Interviewer: What is the target?

Designer: It is a bacterial DOMON-like domain-containing protein, possibly a single domain of a longer chain.

Interviewer: And the site?

Designer: It is mostly a face of beta strands, with some loop residues, met by a helical minibinder of 63 residues. All structures and effects on binding here are a prediction model's presumably reasonable guesses, not measurements.

Interviewer: The target sequence is MTAFSLHPFPDQDSDGVTIRGAIAHTEQALVLSFLLQGNLGGLVLPTATEEKRCDNLWQATCLEMFWAEEGEKNYWELNLAPSGAWNVYAFTGYRTGMREEGRIGEPIITTHRTADSFSLTAELRIGILHLDNAPLRVGVSTVLKHRDSRLSYWALAHPEERPDFHAPKTFLLLV

The starting binder is SEEIKEVRKLIDDVIEKVENLGDEELKEELLDKLEILKPFGQSEAAIEILKELIDDIEEIIKK

Predicted starting complex, target first:
Amino acid sequence: MTAFSLHPFPDQDSDGVTIRGAIAHTEQALVLSFLLQGNLGGLVLPTATEEKRCDNLWQATCLEMFWAEEGEKNYWELNLAPSGAWNVYAFTGYRTGMREEGRIGEPIITTHRTADSFSLTAELRIGILHLDNAPLRVGVSTVLKHRDSRLSYWALAHPEERPDFHAPKTFLLLV
Amino acid sequence: SEEIKEVRKLIDDVIEKVENLGDEELKEELLDKLEILKPFGQSEAAIEILKELIDDIEEIIKK
């Protein structure tokens, strides 16, 4: 299991929110948890109970994970909304060849909300992708939508002039 | 599942033990770790990893 903390893009205020989590790679699955803490009242966190596969989740609050085999240009992106909506995309290279990954089924998503925290755990079965047992490179990021309609961008690192969650050098976790 | 319920109880039990530690620095460190681990208790796939981490924490608090 690998723990992580996300950082807002430089010049963005954290607004009293922290984003942490952990990721585990089992033989059958990637298990990802996010823990948002602090002043959540300024965030848009819809918590509807119905899970649906949807496009364009990044236009609102969206928890994201990217993974690639070490040395490979192709990668996947998992998008998770606080409502339980989700999708997985496959890419053949940096921002190219984007398609919905039809081999991946619905993840098991569990959420929990308190006055000052929100957690989401997703179990994504990736065995169908037939990836090697070698470590995967993983990127983690989050788009937060604020009640004033502003978006803030959170990632493991921000090496570019603008937020870029797809940049291969941001896949900093080995799992 | 019954295994998820069992692991959630193990997490709660170890949290209680850590809260009773006299070493404030160690207590804060372990509670912070357990806060991150607790959401994994909702996942069948993470059960074995969680049991190993709980065992590691219990070994630390026995010192």

How do they meet?

Designer: On the binder's second helix, D32 and E35 form salt bridges with target R20, while I36, P39 and F40 lie against the strands. Binder L37 and L53 touch target M1. Each variant is compared with the template, the best design so far.

Interviewer: What does Q42W+A46Y do?

Designer: It is predicted to destabilize the complex. In the template, Q42 rests against target T110 and A46 against target V31. The variant has no reliable placement; two large rings may be too much for this space.

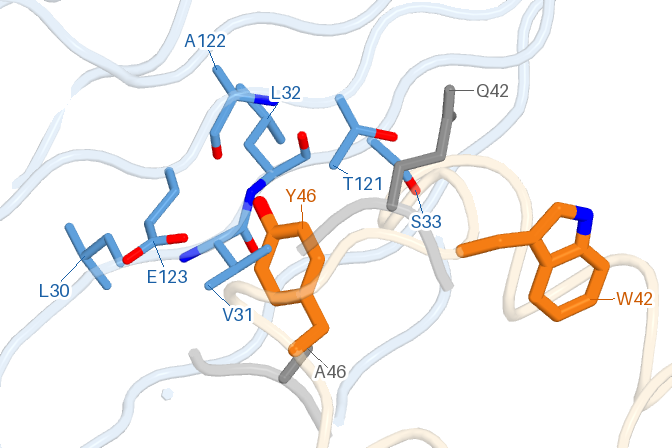
Q42W+A46Y, overlaid on the template's pose near target V31, T121 and E123, with old side chains gray, new ones orange and target residues blue. Each close-up shows one of several predicted models, with close polar atoms joined by dashes; the discussion ignores those that don't recur across predictions.

Interviewer: And E35Q+E44D?

Designer: The calculation is indifferent. E35 pairs with target R20 and hydrogen-bonds to target Q37, while E44 only grazes target E123. Glutamine gives up the charge but can still hydrogen-bond, which may suffice, though the pose is uncertain.

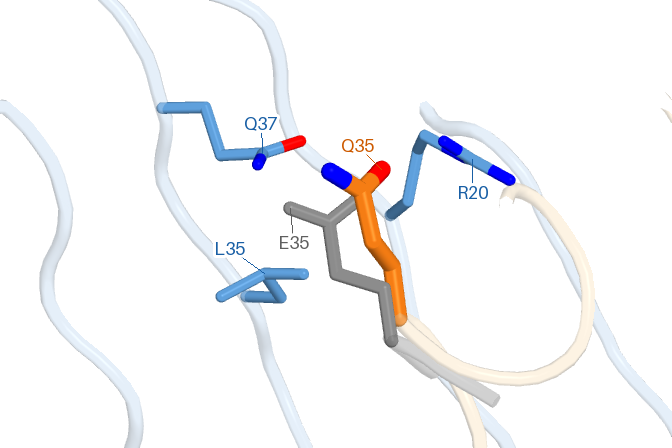
E35Q beside target R20, L35 and Q37.

Interviewer: How about D32Y+A45R?

Designer: That is expected to hurt. Tyrosine cannot keep D32's salt bridge to target R20, and arginine adds bulk where A45 meets target E123. Without a dependable pose, either could be responsible.

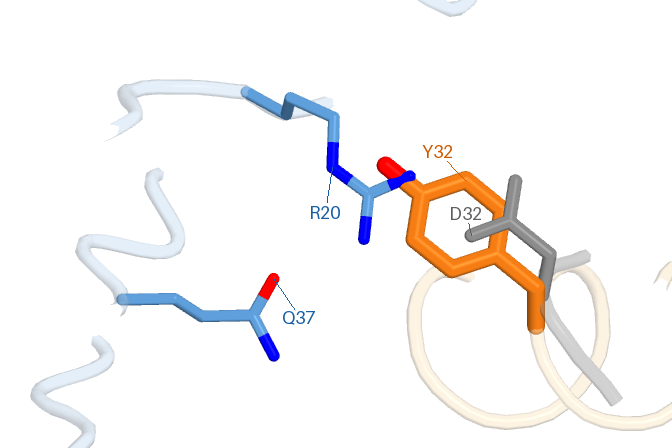
D32Y, overlaid on the template's pose near target R20 and Q37.

Interviewer: What happens with D32S+F40Y?

Designer: The calculation disfavors it. Serine also gives up that salt bridge. F40 sits among target M1, A22, I23, V31 and S33, a largely nonpolar patch that may accommodate a hydroxyl poorly. The new contacts are unresolved.

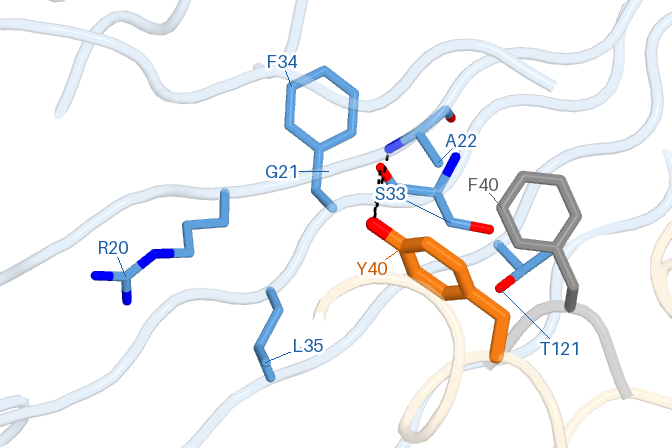
F40Y near target A22, S33 and T121.

Interviewer: And D32E+S43R?

Designer: This too is predicted to destabilize the complex. Glutamate retains the charge facing target R20, while arginine replaces a small loop residue that hydrogen-bonds to target E123. Complementary charges apparently aren't enough, but the placement is too uncertain to say why.

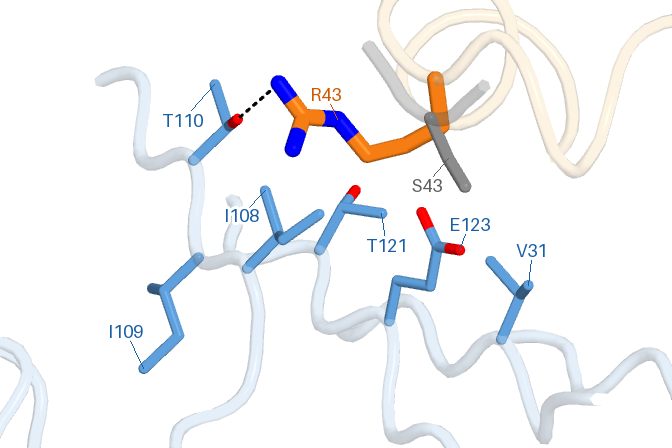
S43R near target T110, T121 and E123.

Interviewer: What about I36Q alone?

Designer: It is expected to hurt. I36 lies against target R20 and G21. The model cannot place the variant securely, but I infer that the exposed strand surface at that glycine prefers a hydrophobic cover to a polar amide.

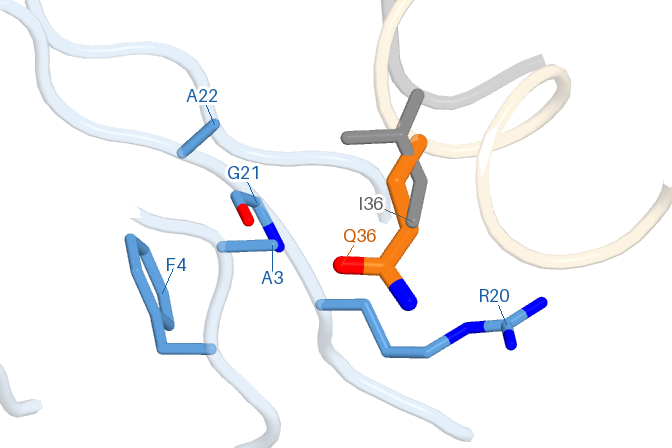
I36Q near target R20, G21 and A22.

Interviewer: How does Q42S+I49K fare?

Designer: It is expected neither to help nor to hurt. Q42 touches target T110, and I49 only brushes target M1, A24 and T26. Neither seems essential here, although the pose is doubtful.

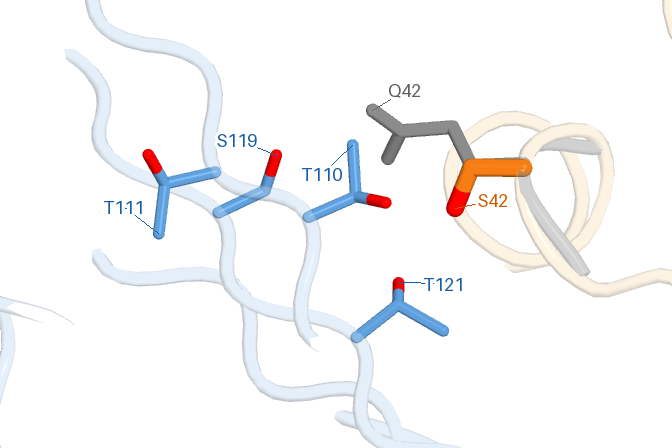
Q42S near target T110, S119 and T121.

Interviewer: And K33R+F40M?

Designer: The calculation favors it, and it becomes the template. Binder position 33 has no steady contact before or after. M40 keeps target M1, A22 and V31 but loses the ring's contacts with I23 and S33. A flexible hydrophobic chain may fit better, though the mutations aren't separated.

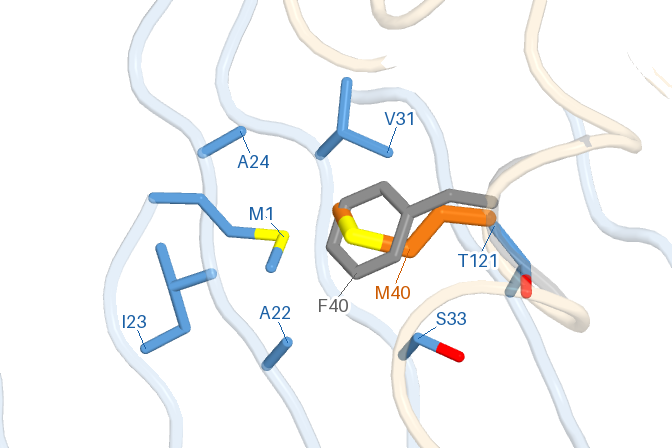
F40M among target M1, A22, V31 and S33.

Interviewer: What does P39T+Q42N do?

Designer: It is predicted to destabilize the complex greatly. P39 sits against target S119 and makes a backbone hydrogen bond to target T121, while Q42 adjoins target T110. No trustworthy pose emerges. Threonine's hydroxyl may be unwelcome there, but asparagine could contribute.

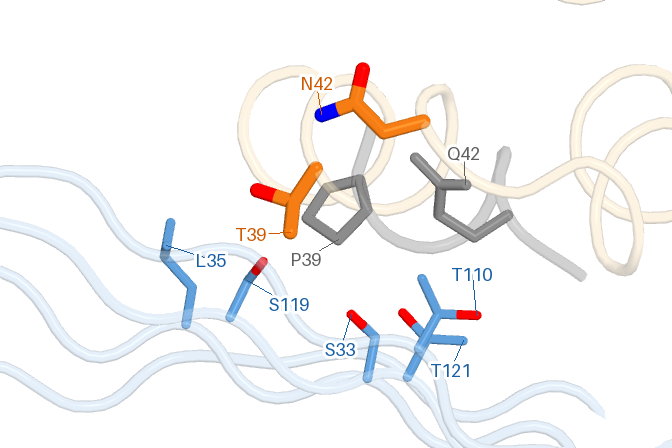
P39T+Q42N near target T110, S119 and T121.

Interviewer: And L37M?

Designer: This is expected to help, and it joins the template. Methionine touches target M1 just as leucine does, and binder M40 now reaches target A24. The longer, unbranched chain may let its neighbors settle more snugly.

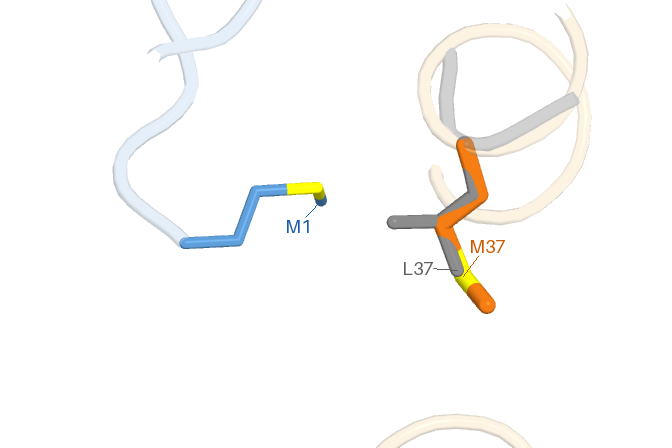
L37M beside target M1.

Interviewer: What about E35Y+A46W?

Designer: The calculation strongly disfavors it. Tyrosine replaces E35's salt bridge to target R20 and hydrogen bond to target Q37, and tryptophan replaces an alanine skimming target V31. The pose is unreliable. Since the variant with E35Q is tolerated, I suspect bulk more than lost charge.

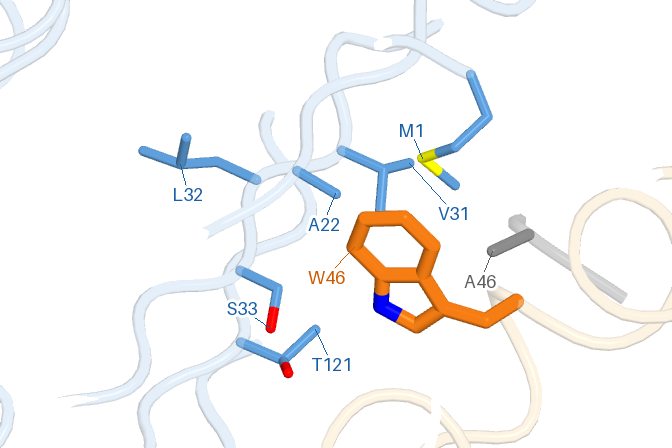
A46W near target V31, S33 and T121.

Interviewer: And M37I+L53V?

Designer: No real change is predicted, so the template stays. Both positions still touch target M1. Binder I49 and L50 also reach it, and M40 gains target I23, so added contacts need not mean a better prediction.

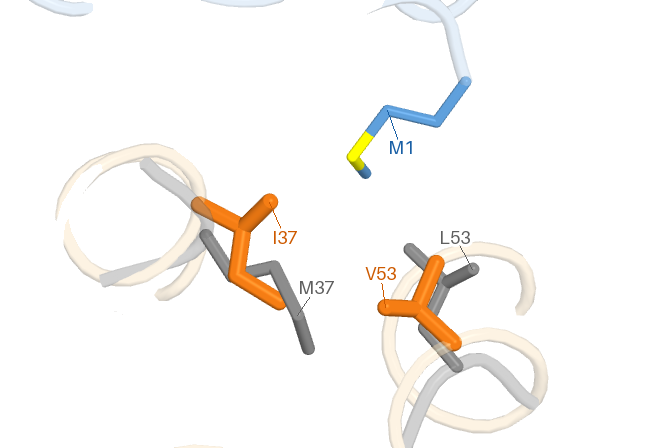
M37I+L53V around target M1.

Interviewer: How does I36L+P39V fare?

Designer: It is predicted to stabilize the complex substantially and becomes the template. L36 keeps target R20, G21 and A22 and adds A3 and L35. V39 keeps target S119 and the backbone bond to T121, adding S33 and L35. Binder M40 gains target I23. Broader hydrophobic coverage of the strands is a plausible cause, with neither mutation credited alone.

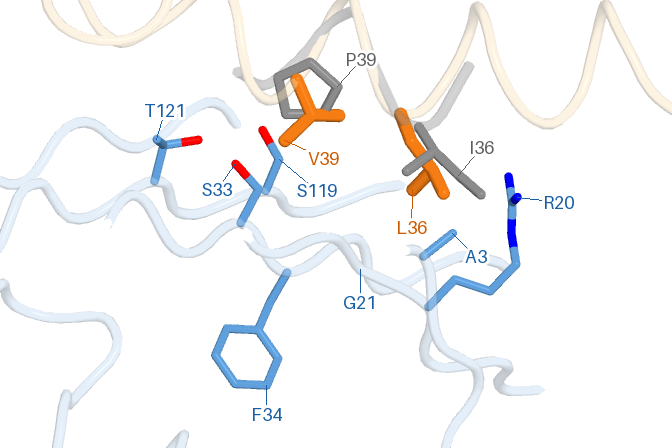
I36L+P39V against target A3, R20, G21, S33, S119 and T121.

Interviewer: What does R33L do?

Designer: The calculation has no preference, and R33 stays. Leucine rests against target M1, which arginine only grazes, and binder I49 gains target T26. But binder L36 loses target A3, and Q42 loses a hydrogen bond to target S119, so the effects may cancel.

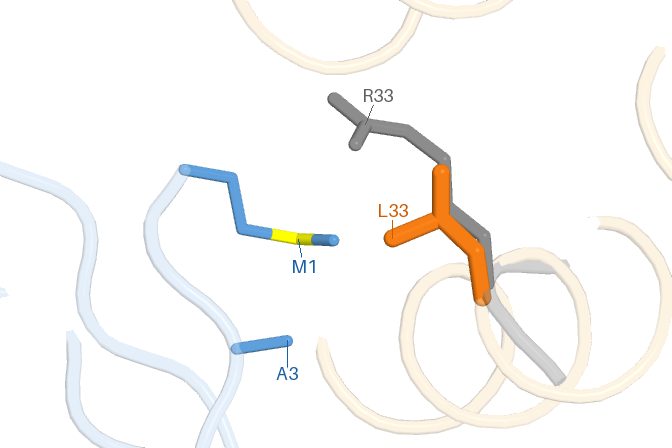
R33L near target M1 and A3.

Interviewer: And I15M+Q42A?

Designer: Predicted stability is about the same. Binder position 15 makes no steady target contact either way. A42 keeps target T110 but lacks glutamine's hydrogen bonds to S119 and T121, and binder L36 loses target A3. Those contacts appear dispensable.

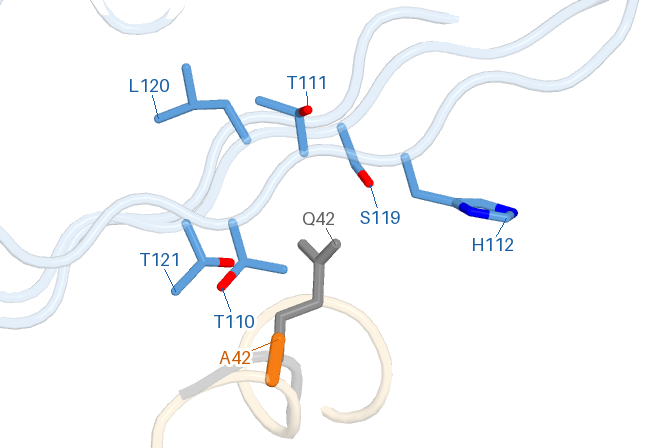
Q42A near target T110, S119 and T121.

Interviewer: What about I49V+K62N?

Designer: It is expected to make little difference. The shorter valine still reaches target A24, and binder position 62 has no steady contact. Binder L36 again loses target A3 without apparent cost.

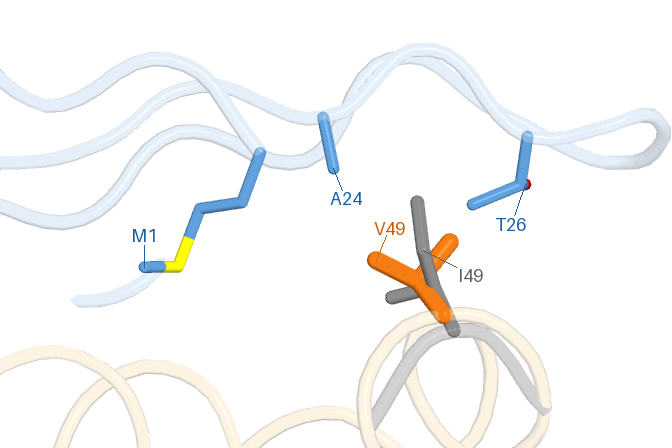
I49V near target M1, A24 and T26.

Interviewer: And G41A+Q42A?

Designer: This is neutral in the calculation. Binder position 41 stays without steady contact, and A42 again sheds glutamine's hydrogen bonds. Perhaps in compensation, binder A45 gains a backbone hydrogen bond to target E123, and A46 meets target V31.

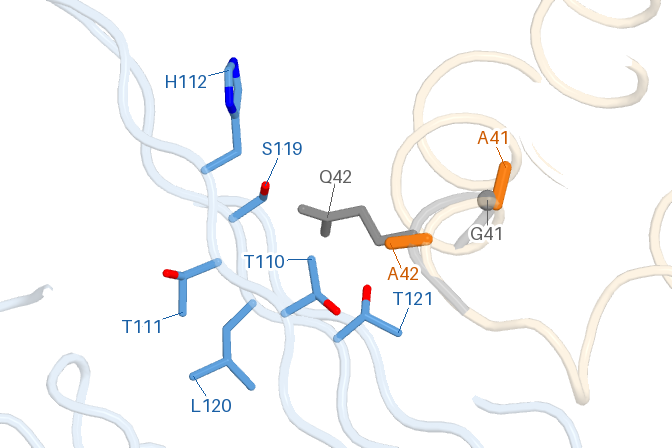
G41A+Q42A near target T110, S119 and T121.

Interviewer: How about L36V+V39F?

Designer: That is expected to hurt badly, and its placement is uncertain. Valine may be too short for leucine's span from target A3 to L35, while phenylalanine may crowd target S33 and S119, where V39 fits.

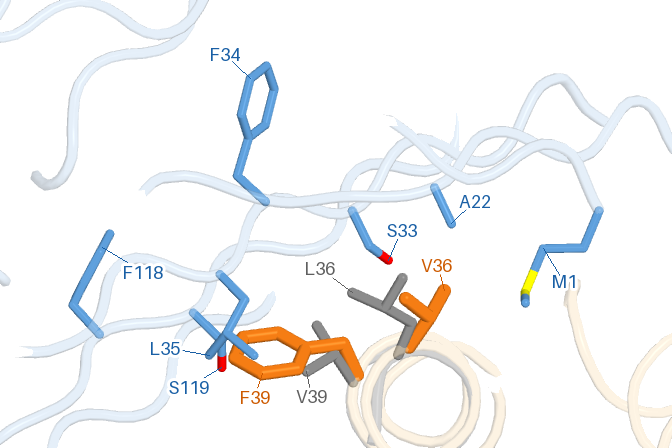
L36V+V39F, overlaid on the template's pose near target A22, S33, L35 and S119.

Interviewer: And D13S?

Designer: The complex is predicted to be essentially unaffected. This position on the binder's first helix has no steady target contact with either side chain.

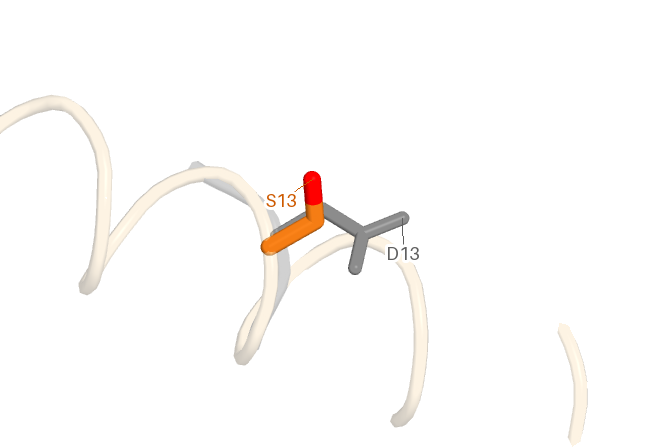
D13S, with no target residue close enough to draw.

Interviewer: Which design comes out best?

Designer: The template carrying K33R+I36L+L37M+P39V+F40M. The calculation strongly favors it over the start and is confident in its interface. Its sequence is SEEIKEVRKLIDDVIEKVENLGDEELKEELLDRLELMKVMGQSEAAIEILKELIDDIEEIIKK

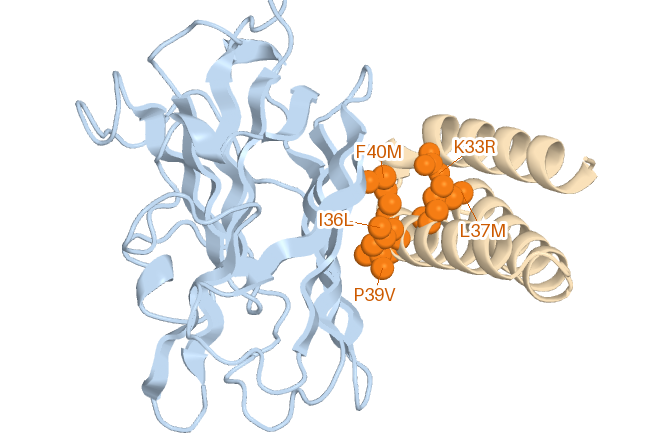
The final complex, with the target pale blue, the binder pale orange and side chains that differ from the start as orange spheres.

Interviewer: So what does this target want from a binder?

Designer: The predictions favor medium-sized hydrophobic side chains along the second helix: leucine at 36 over target R20, G21 and A22, valine at 39 against target S33, L35 and S119, and methionine at 40 by target A22, A24 and V31. Methionine at 37 is preferred to leucine beside target M1.

Around these, binder E35 pairs with target R20 and S43 hydrogen-bonds to target E123, though neither is shown to be essential. Binder positions 33, 42 and 49 tolerate some substitutions.

The predictions argue against glutamine at binder position 36. More tentatively, because these changes come in pairs, they discourage replacing D32, or introducing threonine or phenylalanine at 39, tyrosine at 35 or 40, arginine at 43 or 45, and large rings at 42 or 46.